# Side-chain changes in a minibinder against a YbaK domain protein

The target is a YbaK/aminoacyl-tRNA synthetase-associated domain-containing protein from Hyphomicrobiales, possibly a single domain of it. The site is built mostly from loops, with some strand and helix, and mixes hydrophobic side chains, charged groups and exposed backbone.

Target sequence: MTADPSAPALALLEKLGIRHRTVEHPPVFTVAESQALRGTLPGGHTKNLFTKDKADRLFLITAEEDSPIDLNATSKLLGTKGRLSFASAELLRAHLGVEPGSVTPLALVNDKAVAVTFILEKRLLEHEIINVHPLINSRTTALKREDLLAYIAATGHKVEVLELPHRALAPEAEG

Starting binder, a helical design of 79 residues: GEEEERERAIEEFAEEVVRELRRLFREEGIRPSRRLWRRIRRMLRRLKRELGDELSWLTAEELADVFLREVLDMWEEEQ

The predicted pose of the binder on its target:
């Protein structure tokens, strides 16, 4: 089905009986656009890193949008071989079935071989509602945190909930 | 217009990540050449054009972390 990029994710949500609300919006390109979108959609918002280590193990790390993740420390916490780096667009399409720019935990529905290790930042679960892309970055689906976890479990992936190391924030004039 | 705003965002992105990469290189004791920094900037602009929205949610520090291995490989190739 090439007409609706969200169809695999929405089909699994329907199969699981998960209530969800999906809105359309322009893709986000700037911090100001991110803040504006966040102000119109209550709940937690995510950032997503599809990465690999030197042994070619694949990790999808989903964190709260505002978390200043220390990825070097995270690599050590996860016991990766070397530092994490971005997985190629080819790997993204092959394992998660999305285009660059649309990385989301909902894309785990496409990882039939369960080749990707999924890491969820614990802080994200402080939100009752979590906003995620349904396989395209011009849509946002609001889900209860428990339903997001159930969705991921239904894809066959273990949900590793971790307190991810954060970088110290640099002082700024306004903040 | 939209194209000018996009190009400004790409340039700002590249310079923010370079600032963080310079900090990481100082911590590693590495002094990249001007030629290497031009290559790094070119790579970053290309990636921002290709990955646009995906990179919008990440801080410059996070981006520098995920690019560091590739940039170190580029540096090692020049040695």
């Amino acid at each position: 089905m090439t007409a609706d990029p969200s169809a695999p994710a929405l089909a699994l949500l329907e199969k699981l009986g998960i209530r969800h609300r999906t809105v359309e919006h322009p893709p986000v390109f700037t911090v100001a656009e991110s803040q504006a979108l966040r102000g119109t959609l209550p709940g937690g918002h995510t950032k997503n890193l599809f990465t690999k280590d030197k042994a070619d193990r694949l990790f999808l790390i989903t964190a709260e949008e505002d978390s200043p993740i220390d990825l070097n420390a995270t690599s050590k916490l996860l016991g990766t071989k070397g530092r994490l780096s971005f997985a190629s667009a080819e790997l993204l399409r092959a394992h998660l079935g999305v285009e660059p720019g649309s990385v989301t935990p909902l894309a785990l529905v496409n990882d039939k071989a369960v080749a990707v290790t999924f890491i969820l930042e614990k802080r994200l679960l402080e939100h009752e509602i979590i906003n995620v892309h349904p396989l395209i970055n011009s849509r946002t689906t609001a889900l209860k945190r428990e339903d997001l976890l159930a969705y991921i479990a239904a894809t066959g992936h273990k949900v590793e909930v971790l307190e991810l190391p954060h970088r110290a924030l640099a002082p700024e004039a306004e903040g | 217009g939209e194209e000018e705003e996009r190009e400004r965002a790409i340039e700002e992105f590249a310079e923010e990540v370079v600032r963080e990469l310079r900090r990481l290189f100082r911590e590693e004791g590495i002094r990249p050449s001007r030629r290497l920094w031009r290559r790094i900037r070119r790579m970053l602009r290309r990636l921002k054009r290709e990955l646009g929205d995906e990179l919008s949610w990440l801080t410059a520090e996070e981006l520098a972390d995920v690019f560091l291995r590739e940039v170190l490989d580029m540096w090692e190739e020049e040695q």

Nothing here was tested at the bench: the structures and all effects on binding are a model's predictions. Each variant is built on and compared with the baseline, meaning the best design so far.

## D65E

D65E, in binder helix 3, is predicted to diminish binding and is set aside. The aspartate forms a salt bridge with target R167 and hydrogen-bonds to the backbone of target L71, despite lying near the like-charged target D70. Glutamate keeps the charge, so its extra length may be the problem, but the variant cannot be placed reliably enough to tell.

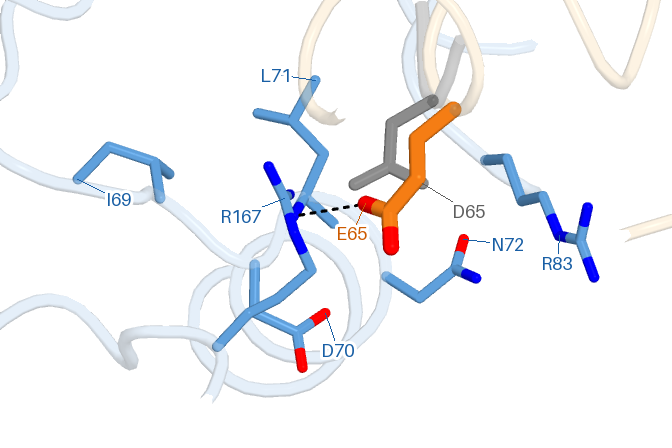
D65E near target D70, L71 and R167, with the old side chain gray, the new one orange and target residues blue. These views use one predicted model apiece and draw its polar contacts as dashes; only those that persist from model to model count as bonds in the text.

## E54Y+L55Q

The helix 2 pair E54Y+L55Q ranks lower, leaving the starting design as the baseline. There, binder E54 hydrogen-bonds to the backbone of target G101, and binder L55 rests against target F86. The variant has no dependable pose, and either change could be responsible.

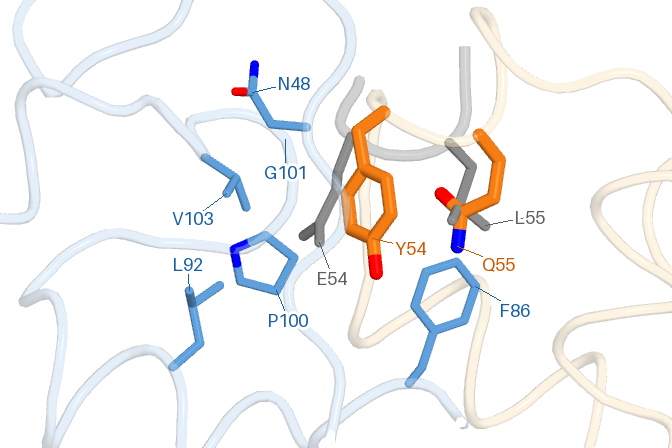
E54Y+L55Q with target F86, P100, G101 and V103.

## W57K

Predicted affinity increases with W57K, which becomes the baseline. At the end of binder helix 2, tryptophan touches target V28, S34, K47 and E65. Lysine keeps the contacts with target K47 and E65 and adds a hydrogen bond to the backbone of target T46. A flexible amine probably suits this polar patch better than a bulky ring.

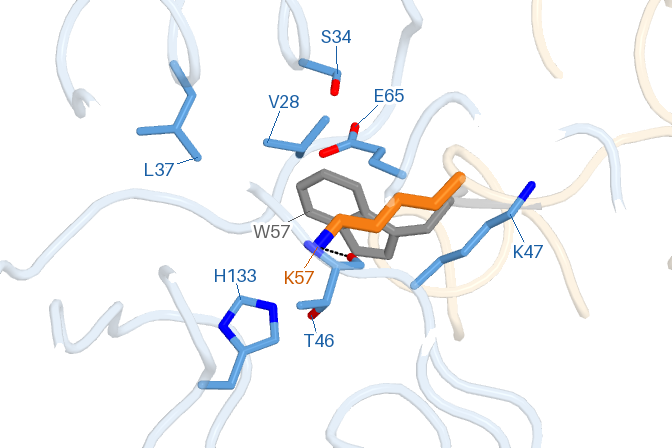
W57K with target V28, S34, T46, K47 and E65.

## K48D

K48D, in helix 2, leaves predicted affinity essentially unchanged and is not kept. The lysine lies against target F29 and hydrogen-bonds to its backbone, whereas aspartate makes no lasting target contact. Either those interactions are worth little, or gains elsewhere offset them, such as a backbone hydrogen bond between binder L51 and target G101.

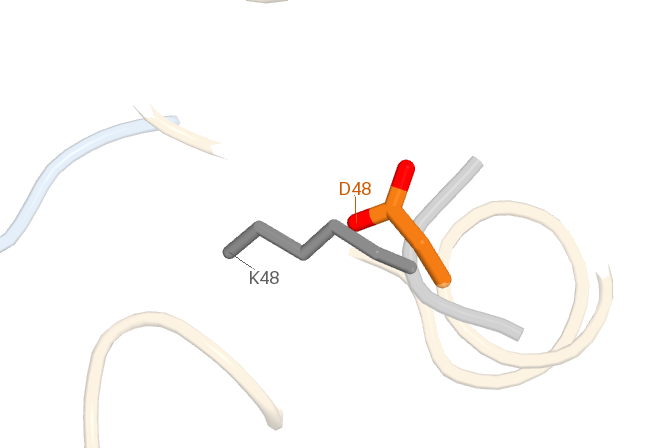
K48D, with the old binder laid onto the new pose and no target residue near enough to draw.

## L58W

L58W is predicted to boost binding and is carried forward. From the loop between binder helices 2 and 3, leucine touches target K47 and L49. Tryptophan retains both, extends to target N48, I69 and L71, and hydrogen-bonds to the backbone of that asparagine. The indole seems to fill space that leucine leaves open while offering a polar NH.

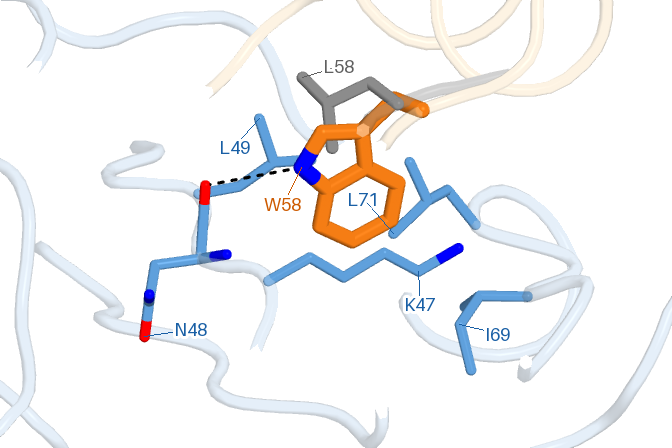
L58W among target K47, N48, L49, I69 and L71.

## W58Y

W58Y ranks far lower, so tryptophan stays. Tyrosine still hydrogen-bonds to the backbone of target N48, but it loses target I69 and L71 and leans on target F86 instead. An aromatic ring and a hydrogen bond are apparently insufficient without the breadth of the indole.

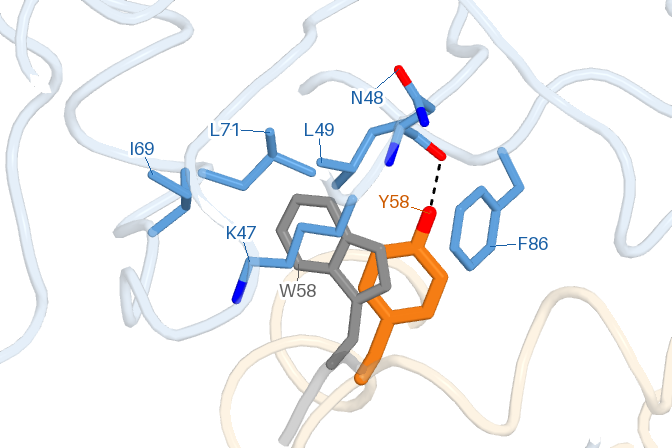
W58Y among target N48, L49, I69, L71 and F86.

## E62Q

With E62Q in helix 3, predicted affinity decreases, and the change is dropped. Glutamine preserves the hydrogen bond to the backbone of target I69 but gives up the salt bridge with target K47 and the packing against target P68 and I69. Since the side chains are nearly identical in shape, charge is the likely difference.

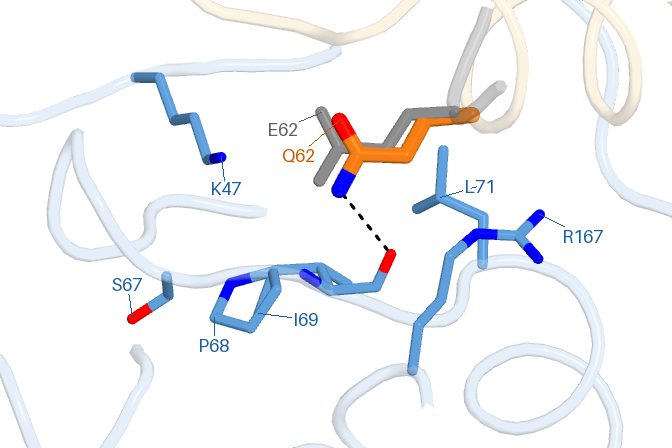
E62Q beside target K47, P68 and I69.

## K48W+E61D

K48W+E61D ranks about level with the baseline and is not adopted. In helix 2, the tryptophan loses lysine's hold on target F29 and finds no steady partner. In helix 3, the aspartate adds a salt bridge and a hydrogen bond to target R167, which glutamate only touches. The effects may cancel, or both may be small.

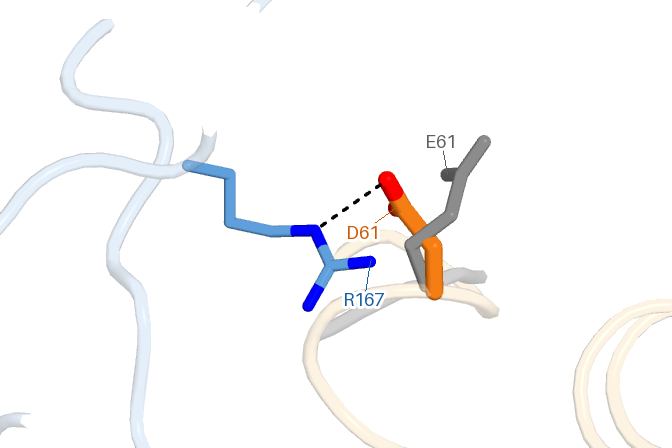
E61D beside target R167.

## E62W+F67H

E62W+F67H is predicted to diminish binding sharply, and the baseline stands. Binder W62 reaches target L49 and F86 but cannot form the salt bridge with target K47. Further along helix 3, histidine only grazes target F86, against which phenylalanine packs. The whole pose also shifts, so the cost cannot be assigned to either change.

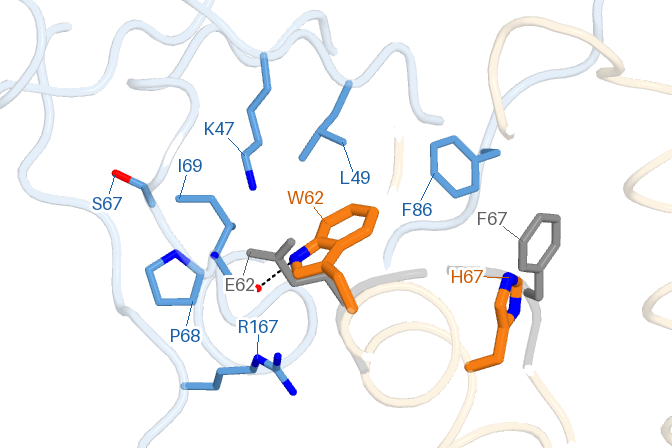
E62W+F67H with target K47, L49, P68, I69 and F86.

## W58I

Predicted affinity decreases steeply with W58I, which is discarded. Isoleucine touches target L49 and F86, giving up tryptophan's contacts with target K47, N48, I69 and L71, including the hydrogen bond. Hydrophobicity alone does not appear to satisfy this loop position.

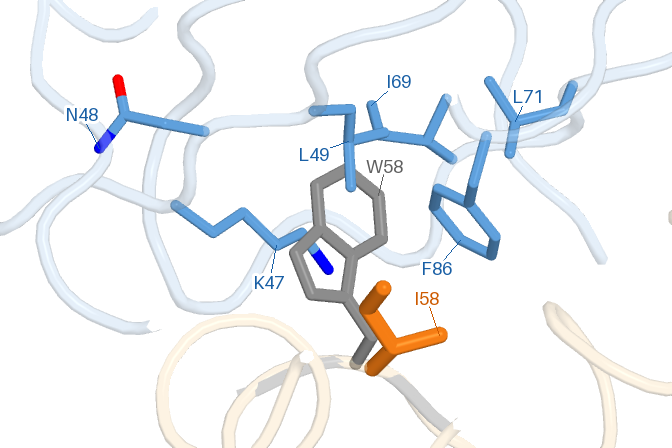
W58I among target K47, N48, L49, I69, L71 and F86.

## V66E

V66E, in helix 3, ranks much lower, so valine is retained. Valine sits against target L71, S85 and F86. Glutamate loses target L71 but hydrogen-bonds to target T51 and to the backbone of target S85 and F86. Those bonds probably fail to repay the cost of stripping water from a carboxylate in a largely nonpolar spot.

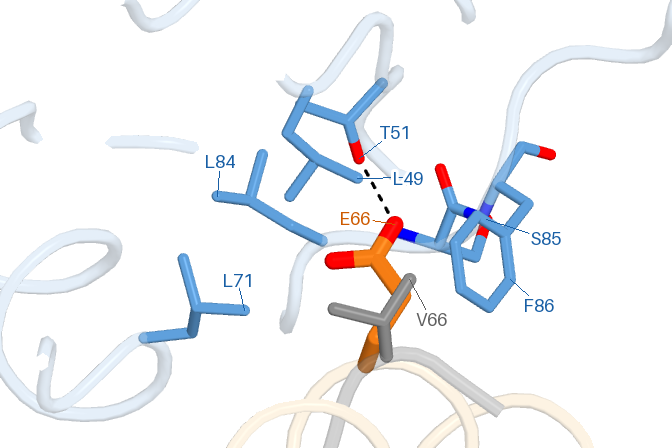
V66E with target T51, L71, L84, S85 and F86.

## W58N

W58N is predicted to diminish binding greatly and is not kept. The variant has no trustworthy placement, so its contacts cannot be read. A small, polar asparagine presumably cannot span the target surface from K47 to L71 as tryptophan does.

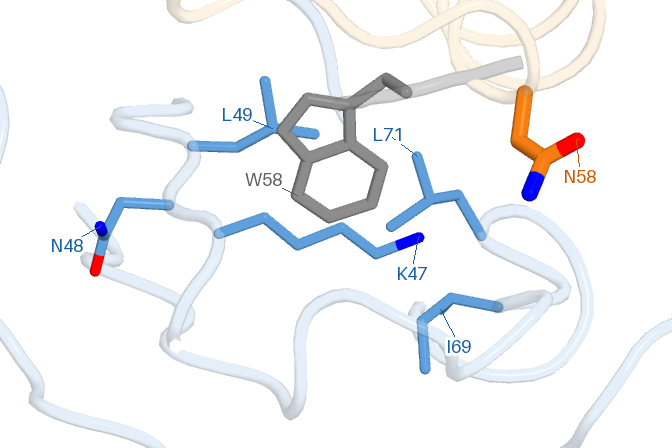
W58N laid onto the earlier design's pose, with target K47, N48, L49, I69 and L71.

## L51W

L51W ranks far higher and joins the baseline. In binder helix 2, leucine touches only target P100, while tryptophan also reaches target F86 and A89. The larger ring plausibly ties these hydrophobic groups into one patch. Nearby, binder E54 trades its hydrogen bond to the backbone of target N48 for bonds to the backbone of target G101, S102 and V103, which may contribute.

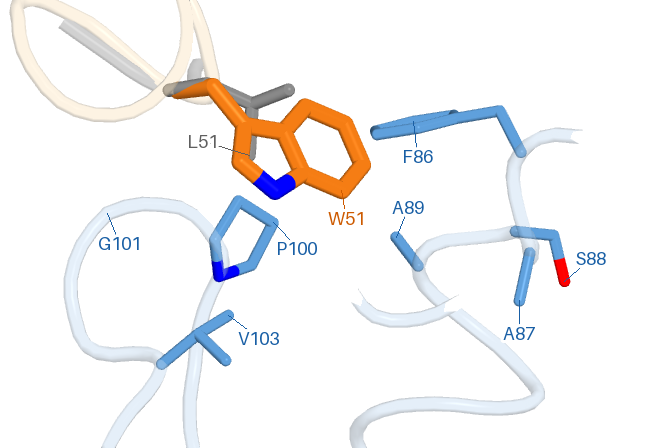
L51W with target F86, A89, P100, G101 and V103.

## K57G

K57G brings a large decrease in predicted affinity, and lysine stays. Its packing against target K47 gives way to a backbone hydrogen bond with the same residue. That modest difference hardly explains the size of the loss. Glycine may also loosen the end of helix 2, right beside binder W58.

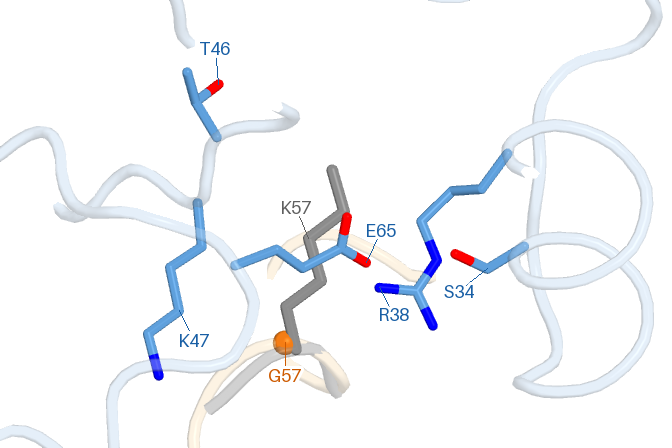
K57G with target S34, T46, K47 and E65.

## L68F+R69P

Together, L68F+R69P in helix 3 are predicted to boost binding, and both enter the baseline. Phenylalanine lies against target R83, as leucine does. Proline keeps arginine's contact with target S85, adds target R83, and removes a positive charge from beside target K54. Elsewhere, binder E28 gains a salt bridge with target R83, and binder D65 a hydrogen bond to target N72. Relief of repulsion is a reasonable explanation, but neither change is tested alone.

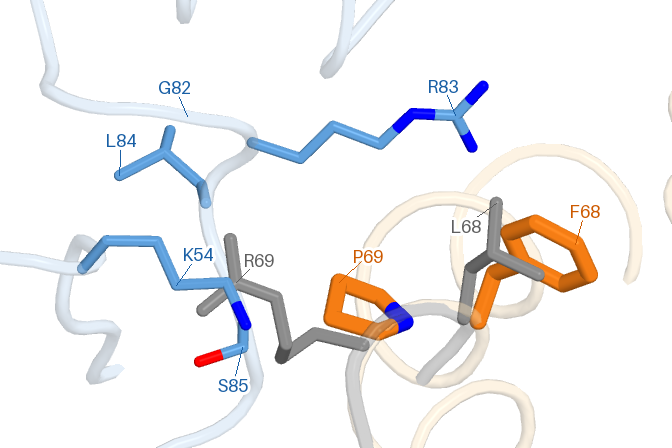
L68F+R69P with target K54, R83 and S85.

## D53E

D53E, in helix 2, makes no appreciable difference to predicted affinity, so aspartate remains. Both acids hydrogen-bond to target H133 and touch target G101. Glutamate replaces a backbone hydrogen bond to target V28 with packing and loses target N137, suggesting that this position can accommodate either length.

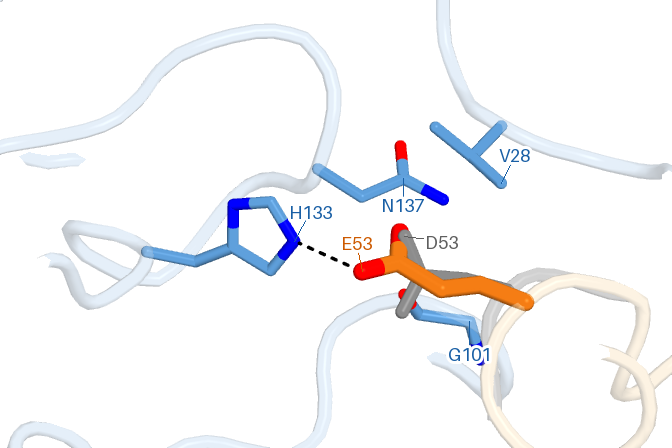
D53E with target V28, G101, H133 and N137.

## L51W+W57K+L58W+L68F+R69P

The best design overall carries these five changes. It ranks far higher than the start, and its interface is predicted with confidence.

Final sequence: GEEEERERAIEEFAEEVVRELRRLFREEGIRPSRRLWRRIRRMLRRLKREWGDELSKWTAEELADVFFPEVLDMWEEEQ

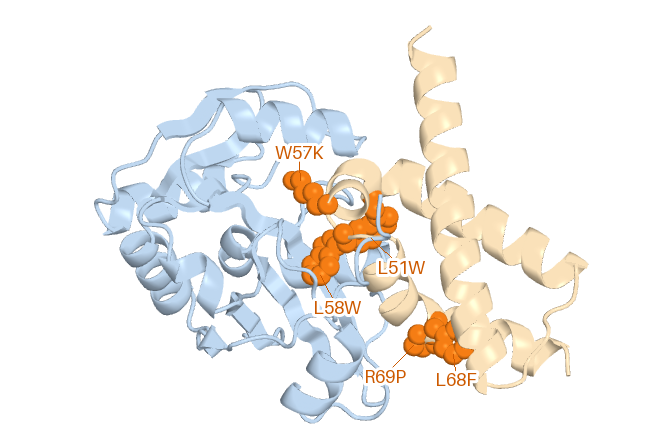
The whole final complex, with the target pale blue, the binder pale orange and side chains that differ from the start as orange spheres.

## What this target wants from a binder

The predictions favor tryptophan at binder positions 51 and 58. In the final complex, the former covers target F86, S88, A89, L92, P100 and V103. The latter spans target K47, N48, L49, I69 and L71, and outranks leucine, tyrosine, isoleucine and asparagine. Binder L47, L55, V66 and F67 complete a hydrophobic cluster around target F86.

Around that core, the predictions favor lysine at binder position 57 and a negative charge at binder position 62, facing target K47. Binder E54 holds the target backbone from G101 to V103, though it is never changed alone. Binder F68 and P69 are favored as a pair, perhaps because they spare target K54 a neighboring positive charge. Binder positions 48 and 53 look more forgiving.

The changes to avoid, by the same predictions, are a smaller side chain at binder position 58, glycine at 57, loss of the charge at 62, a longer acid at 65 and a carboxylate at 66, even one that makes new hydrogen bonds.